# Single-residue changes in a nanobody designed against a Salinisphaera cytoplasmic protein

The target was a cytoplasmic protein from Salinisphaera, or possibly one domain of it.

Target sequence: MSGHRPVRRAARRGPADIGLPTLHRLHAMTTHHREQILRSRVLGCFVCLIRFDVNAIDTWWDPDDHGIGQTATCPYCGLDTVIGDAMGVELTDDLLSALEDYLFWRIES

Starting nanobody, numbered sequentially along the chain: QVQLQESGGGLVQAGGSLRLSCTYSGQIENIIQLGWFRQAPGKERETVATIVVSIDKTQYADAVKGRFTISRDNAKDTVYLEMNSLKPEDTAVYYCASRDGPPGSWVFRNWGQGTQVTVSS

A model of the two together, with the target as the first chain:
């Protein structure tokens, strides 16, 4: 698992450069994040490894008391795997890949 | 609720091959991801391979890349794990599991009972 014990080696390998606290925070923000998604200029799906803008979001999960979905889903794969740059990150290929790897290892019952 | 049933485990010599099958039934329209997991004696359960149902995107643990293949047969509601070039280190109980959405999309909630794979040297 990258990030919990950073390795200072050759530059250019992205996952080792992104810390576990950042990945943990981003994962926690992948639900009920409508406000951050609507404020974002760039969105990304960390499963499809693609970027898009808010106009591409079609389906939202987790409706509030007024029936308004609070969790964006990816327009390509349909999963709750969308993050946005308003969450305080740059949506690079390295970031998206690191988040995908992070979640692969945290599948729990 | 989703029910999962694994089959295909057994004893095999190192370098051999096995194909595991997992049939899913019940409320399967809610499944967004399927996976194979394994647990060796005295170790924590670990992810082996996953597949995203909508686009058939796969991921693999580093230890199995190039040797194992996850795939689905949509007509039979079955997910497979084809295991080649088996090593004694692959010895474990293998579990099939599914992740549903929404709600509960954050965890694999439905699990089979497991099938034993033993790789002898």
């Amino acid at each position: 698992m990258s990030g919990h014990r950073p390795v200072r080696r050759a530059a250019r390998r992205g996952p080792a450069d992104i810390g576990l606290p950042t990945l943990h925070r981003l994962h926690a923000m992948t639900t009920h994040h409508r406000e951050q998604i609507l404020r974002s200029r760039v969105l990304g799906c960390f499963v499809c490894l693609i970027r898009f803008d808010v106009n591409a979001i079609d389906t939202w999960w987790d409706p509030d008391d007024h029936g308004i979905g609070q969790t964006a889903t990816c327009p390509y794969c349909g999963l709750d795997t969308v993050i946005g740059d308003a969450m305080g990150v740059e949506l690079t290929d390295d970031l998206l890949s690191a988040l995908e790897d992070y979640l692969f290892w945290r599948i729990e019952s | 609720q989703v029910q999962l049933q694994e089959s295909g485990g057994g004893l095999v010599q190192a370098g051999g091959s096995l194909r595991l099958s997992c049939t899913y039934s019940g409320q399967i329209e809610n499944i967004i991801q399927l996976g194979w997991f394994r647990q060796a004696p005295g170790k924590e359960r670990e992810t082996v391979a996953t597949i995203v149902v909508s686009i058939d995107k796969t991921q693999y643990a580093d230890a199995v890349k190039g040797r194992f293949t996850i795939s689905r047969d949509n007509a039979k509601d079955t997910v497979y794990l084809e295991m080649n070039s088996l090593k004694p280190e692959d010895t474990a109980v293998y579990y099939c599991a599914s992740r549903d959405g929404p709600p509960g999309s954050w965890v694999f909630r439905n699990w089979g009972q497991g099938t034993q794979v033993t790789v002898s040297s």

All structures and outcomes described here were computed, and none was measured experimentally.

## I55L

Predicted affinity fell sharply with I55L. In the starting design, the first baseline, this CDR2 isoleucine rested against target Y76 and C77, whereas the leucine variant could not be placed on the target with confidence. The two side chains differ in where they branch, so this loop surface may be sensitive to shape as well as hydrophobicity.

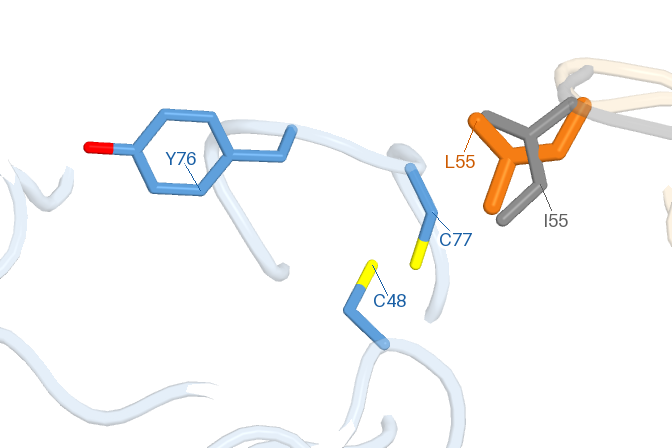
I55L beside target C48, Y76 and C77, with the old side chain in gray, the new one in orange and target residues in blue. Only one of the repeated predictions is pictured each time, with dashes for its possible hydrogen bonds; only those that persist from model to model count as bonds in the text.

## G104S

The predicted effect of G104S, in CDR3, was positive. The glycine had made no lasting contact. Serine lay against target D80 and hydrogen-bonded to it, while its backbone bonded to target D62; binder W106 also gained a hydrogen bond to target T30. A small hydroxyl side chain suits an acidic neighbour and plausibly helped to anchor the loop. This variant became the baseline.

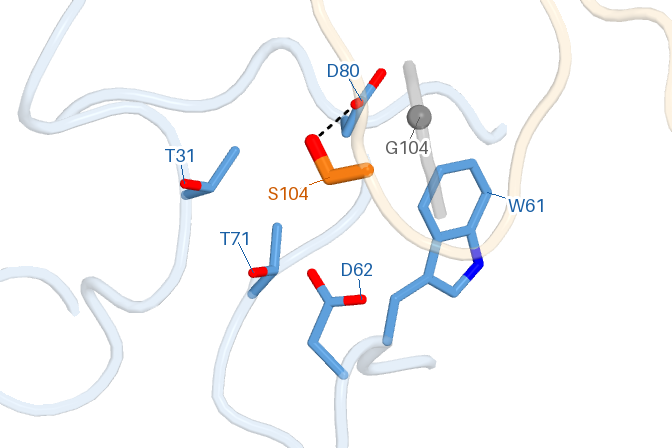
G104S near target T31, D62 and D80, with the old binder laid onto the new pose.

## P103A

P103A was predicted to be damaging. Proline and alanine alike only grazed target W61 and D62, but binder I32 lost its contact with target W61, and binder W106 its bond to target T30. Because proline restricts the backbone, its role here may have been to hold CDR3 in shape.

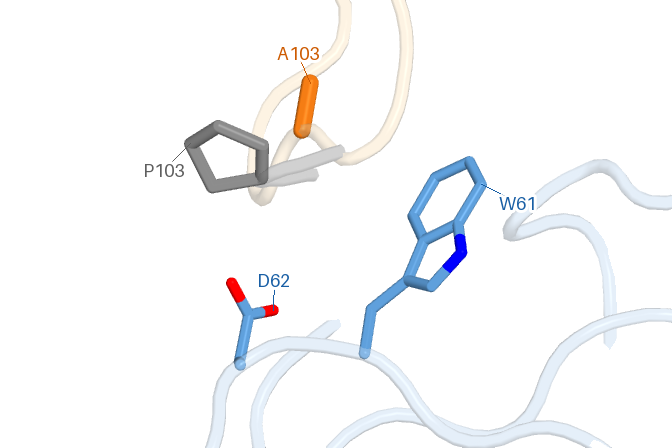
P103A near target W61 and D62.

## R99F

With R99F, the predicted effect was strongly negative. The CDR3 arginine had formed a salt bridge with target D80, and the variant yielded no reliable binding arrangement. A bulky, uncharged ring cannot pair with a carboxylate in the same way, which probably contributed.

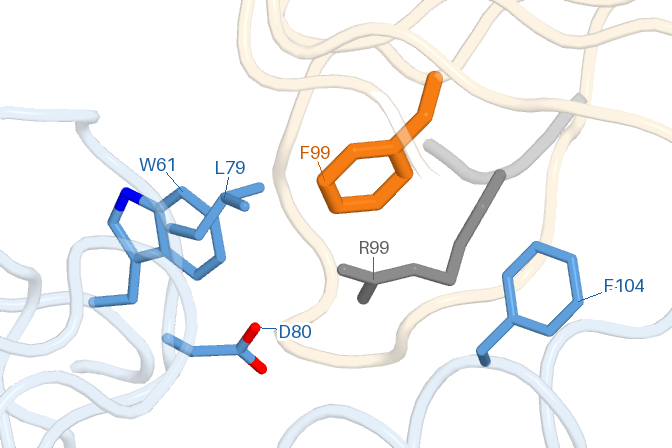
R99F among target W61, L79, D80 and F104.

## V52L

Lengthening a CDR2 side chain through V52L lowered predicted affinity. Valine had contacted target L79, and leucine reached both L79 and target V47. The wider contact brought no benefit, perhaps because the larger residue crowded a space that valine already fitted.

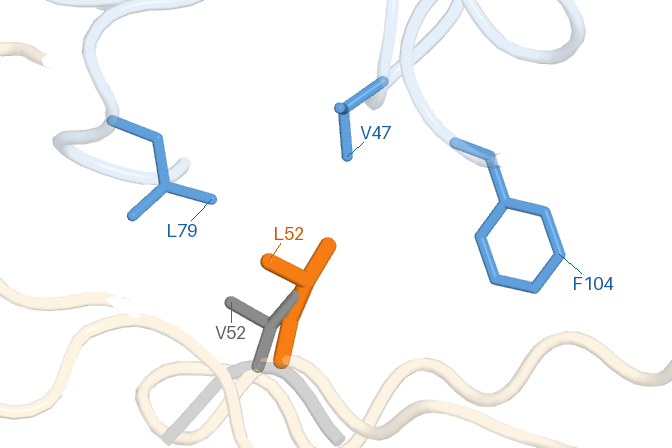
V52L beside target V47, L79 and F104.

## P102S

P102S, in CDR3, had a negative predicted effect. The proline had lain against target W61, whereas serine found no stable partner. Binder I32 also left W61, and binder W106 lost its bond to target T30 and its packing on target D80, although framework W111 gained contact with target S109. Proline rings pack well against aromatic side chains and stiffen loops, and serine probably gave up both advantages.

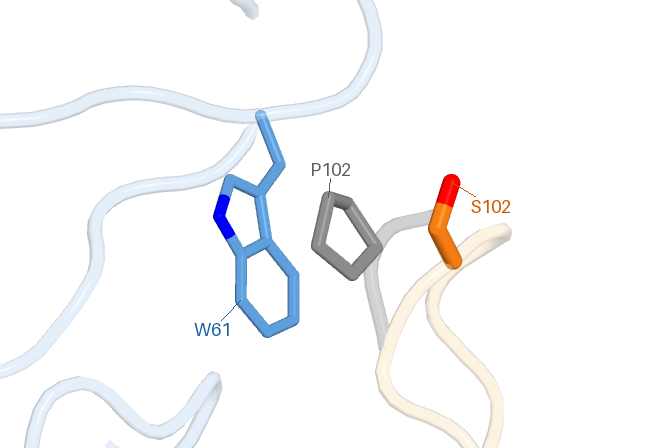
P102S beside target W61.

## W106Q

Predicted affinity rose with W106Q. The CDR3 tryptophan had spread across target H27, T30, F46, D80, T81 and L103. Glutamine retained the packing on H27 and the hydrogen bond to T30, and added hydrogen bonds to the side chain and backbone of D80. Binder Q33 also came to rest on target L79. An amide can both donate and accept hydrogen bonds, and this partly polar site appeared to favor that over broad aromatic coverage. The baseline now carried G104S+W106Q.

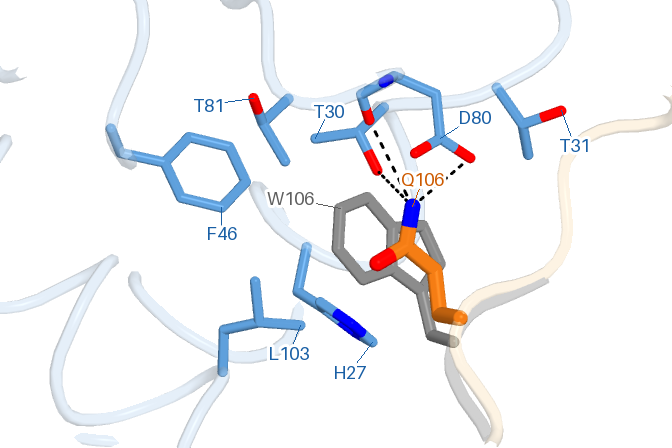
W106Q among target H27, T30, F46, D80, T81 and L103.

## G101L

For G101L, another CDR3 change, the prediction was a fall in affinity. Leucine packed against target W61, which glycine had only brushed. Binder P103 gained contacts with target W61 and D80, and binder S54 with target C77. However, binder I32 and Q33 lost their respective contacts with target W61 and L79, and the backbone of binder S104 no longer bonded to target D62. The added bulk seemed to displace more useful interactions than it supplied.

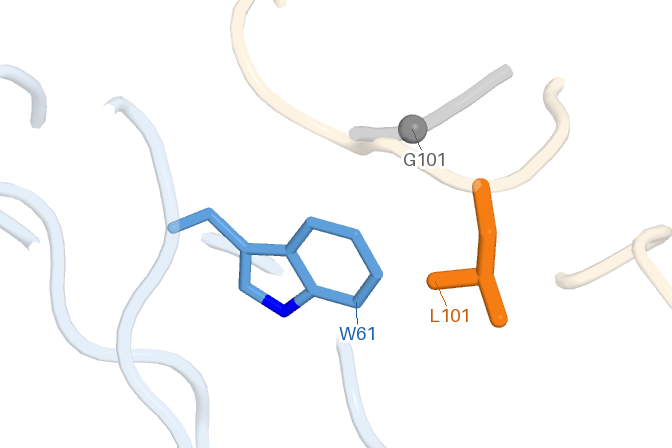
G101L beside target W61.

## P102V

P102V was predicted to be highly damaging. Unlike proline, valine kept no consistent contact with target W61, and binder Q33 separated from target L79. Since a nonpolar replacement had now fared poorly alongside serine, the geometry of proline seemed more important than hydrophobicity.

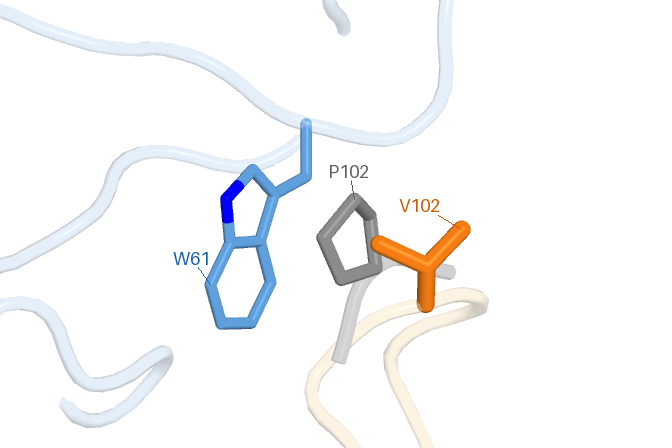
P102V beside target W61.

## R99G

Removing the side chain in R99G caused a steep drop in predicted affinity. The salt bridge to target D80 disappeared, binder S104 lost its packing on D80 and its backbone bond to target D62, and binder Q106 left target H27. New contacts from binder S105 to target W61 and D80, and from binder S54 to target C77, did not compensate. The arginine may therefore have helped to organize the surrounding CDR3 contacts.

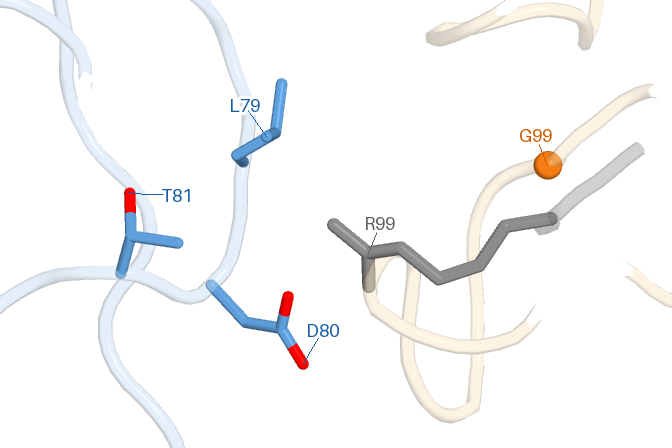
R99G near target L79, D80 and T81.

## S54A

The predicted effect of S54A was negative. This CDR2 serine had hydrogen-bonded to the backbone of target C77, which alanine scarcely reached. Binder V52 gained contact with target V47, while binder Q33 lost target L79. As alanine is serine without its hydroxyl, the missing hydrogen bond was the simplest explanation.

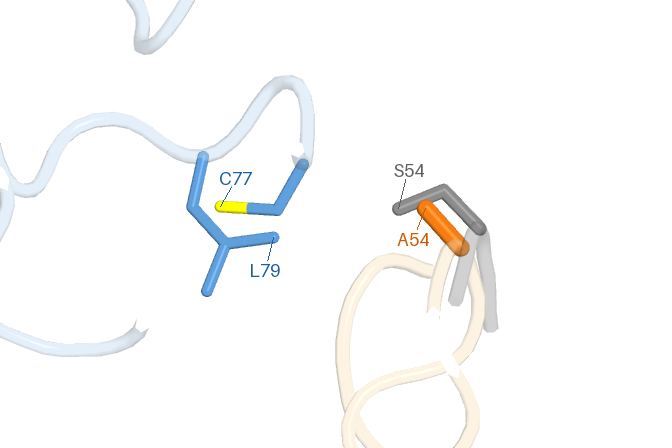
S54A beside target C77 and L79.

## V52I

Predicted affinity fell steeply with V52I. Like leucine before it, isoleucine touched target V47 as well as L79, and binder Q33 lost its own contact with L79. Both enlargements suggested limited room at this position, although the contacts did not clearly explain why isoleucine cost more.

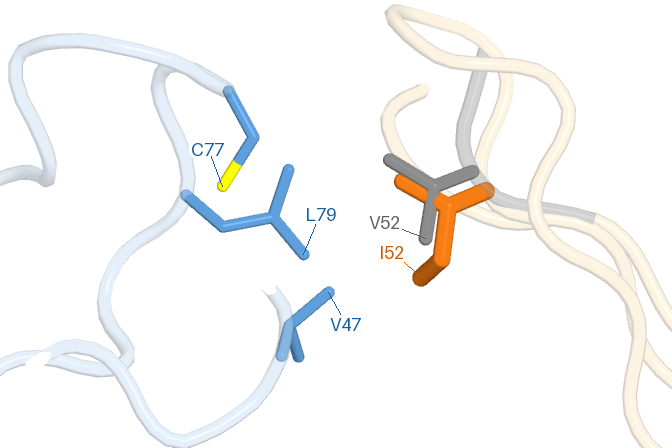
V52I beside target V47, C77 and L79.

## F108L

F108L was predicted to be tolerated, leaving affinity essentially unchanged. The CDR3 phenylalanine had only skimmed target I107, and leucine was similarly peripheral to target R106, I107 and E108. Binder V52 gained target V47, while binder Q106 lost its hydrogen bonds to target D80. The aromatic ring itself appeared dispensable, but with no clear gain the baseline kept phenylalanine.

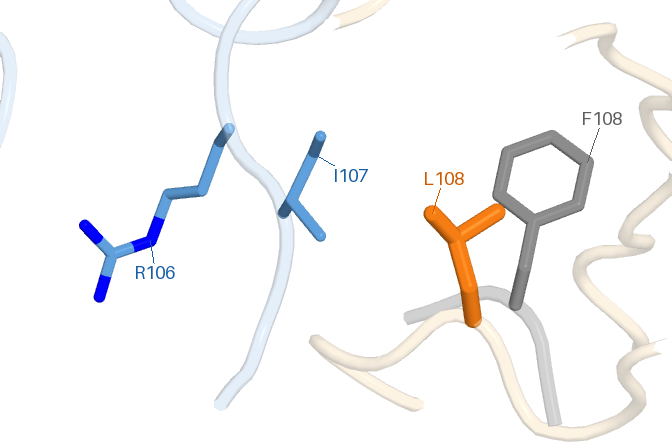
F108L near target R106 and I107.

## P102L

A large negative effect was predicted for P102L. Leucine preserved contact with target W61, although binder Q33 again parted from target L79. Touching W61 was thus not sufficient. Taken with serine and valine, this result suggested that CDR3 depended on the ring shape or backbone constraint of proline.

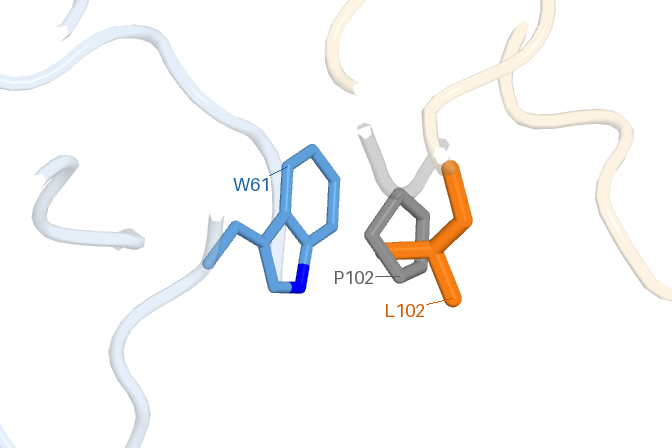
P102L beside target W61.

## R99Q

R99Q lowered predicted affinity. Glutamine made only marginal contact with target D80 in place of the salt bridge, and binder Q106 exchanged its hydrogen bond to the D80 side chain for simple packing. A neutral amide appeared to be an incomplete substitute for the charge and reach of arginine.

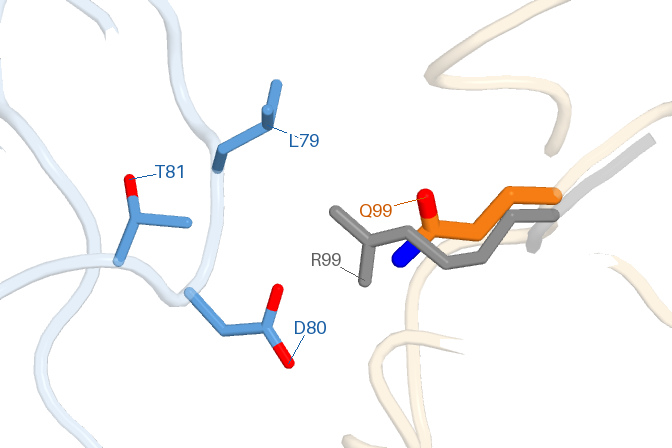
R99Q near target L79, D80 and T81.

## I32L

I32L, in CDR1, was predicted to be advantageous. Leucine packed on target W61 and L79, just as isoleucine had. The new contacts arose elsewhere, with binder framework residues T47 and A61 meeting target W105 and binder V52 meeting target V47. The different branching may have let the nanobody settle more closely, though the unchanged local partners left the cause uncertain. The change was retained, making G104S+W106Q+I32L the baseline.

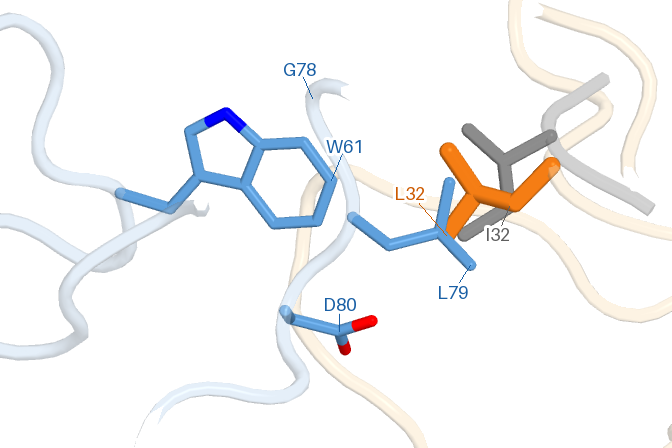
I32L among target W61, G78, L79 and D80.

## F108G

The predicted effect of F108G was severely negative. Although the phenylalanine had made only glancing contact with target R106 and E108, the glycine variant gave no dependable model of the complex. Such slight contacts could not explain the result. Given that leucine had been tolerated, a sizeable hydrophobic side chain here may support CDR3 within the nanobody itself.

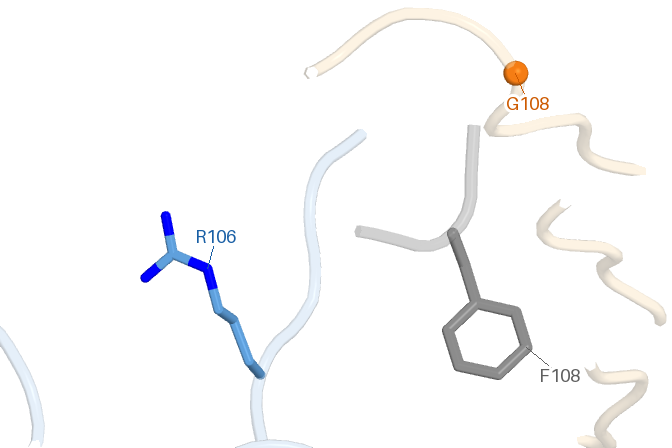
F108G near target R106, with the variant laid onto the earlier design's pose.

## R99N

With R99N, predicted affinity fell. Asparagine lost the salt bridge to target D80 and only brushed target L79, and the nanobody shifted on the target. Binder L32 left target W61, while binder T47 lost its bond to the backbone of target F104 and traded target W105 for I107. Binder S54 gained a bond to the backbone of target Y76, and binder I55 met target C48. Every replacement of R99 had removed the charge and been unfavorable, supporting the salt bridge as an anchor.

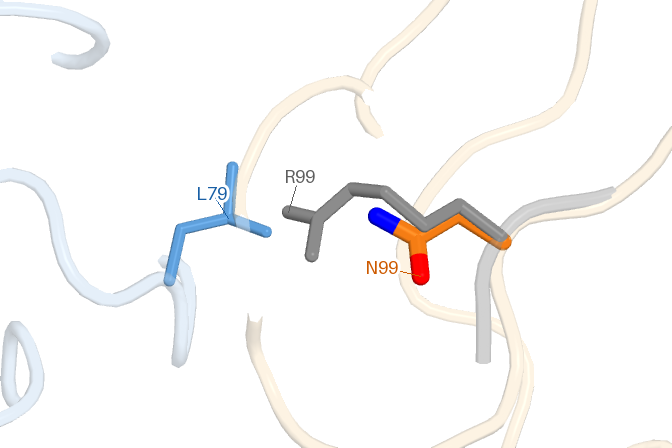
R99N near target L79, with the old binder laid onto the new pose.

## P103I

P103I was predicted to be very damaging. Proline had been at the fringe of target W61 and D62, and isoleucine made no persistent contact. Farther away, binder V52 lost target V47, and binder Q59 lost a hydrogen bond to target D101. As with alanine, these remote losses suggested a role for proline in shaping the loop, which a bulky branched residue may have disturbed further.

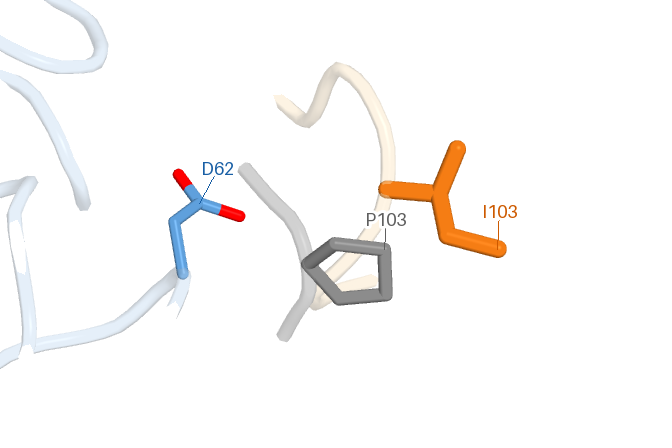
P103I near target D62.

## The final design: I32L+G104S+W106Q

The best design overall carried I32L+G104S+W106Q. Its predicted affinity was far above that of the starting nanobody, and its interface was modelled with confidence.

Final sequence: QVQLQESGGGLVQAGGSLRLSCTYSGQIENILQLGWFRQAPGKERETVATIVVSIDKTQYADAVKGRFTISRDNAKDTVYLEMNSLKPEDTAVYYCASRDGPPSSQVFRNWGQGTQVTVSS

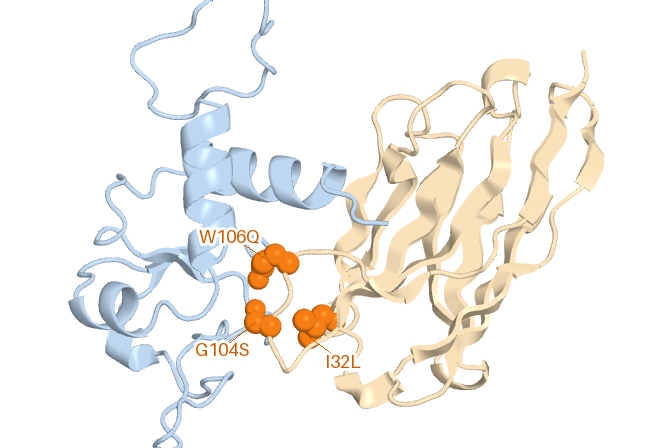
The whole final complex, with the target in pale blue, the binder in pale orange and the side chains that differ from the start as orange spheres.

## What the target wants from a binder

The predictions favored a polar network centred on target D80. On the binder, this meant a long, positively charged arginine at 99, a small hydroxyl-bearing serine at 104 that also reached target D62 through its backbone, and a glutamine at 106 linking D80 to target T30. A further hydroxyl, on binder S54, was favored against the backbone of target C77.

The neighbouring hydrophobic surface called for particular shapes: binder L32 against target W61 and L79, binder V52 against target V47 and L79, and binder I55 against target C77. Within CDR3, the predictions favored glycine at 101, prolines at 102 and 103, and phenylalanine or leucine at 108.

Other modelled contacts were never varied, so their side-chain preferences remained unknown. Binder T47, T50, Q59 and A61 covered the target helix around F104, binder F37, R45 and W111 met target I107, and binder K57 and R109 formed salt bridges with target E100 and E108, respectively.

The changes to avoid, according to the predictions, were removing the charge at binder position 99 or the hydroxyl at 54, replacing P102 or P103, adding bulk at 52 or 101, substituting leucine at 55, and reducing 108 to glycine. Additional hydrophobic contact was not in itself predicted to help; well-fitted side chains and well-placed hydrogen bonds appeared to matter more.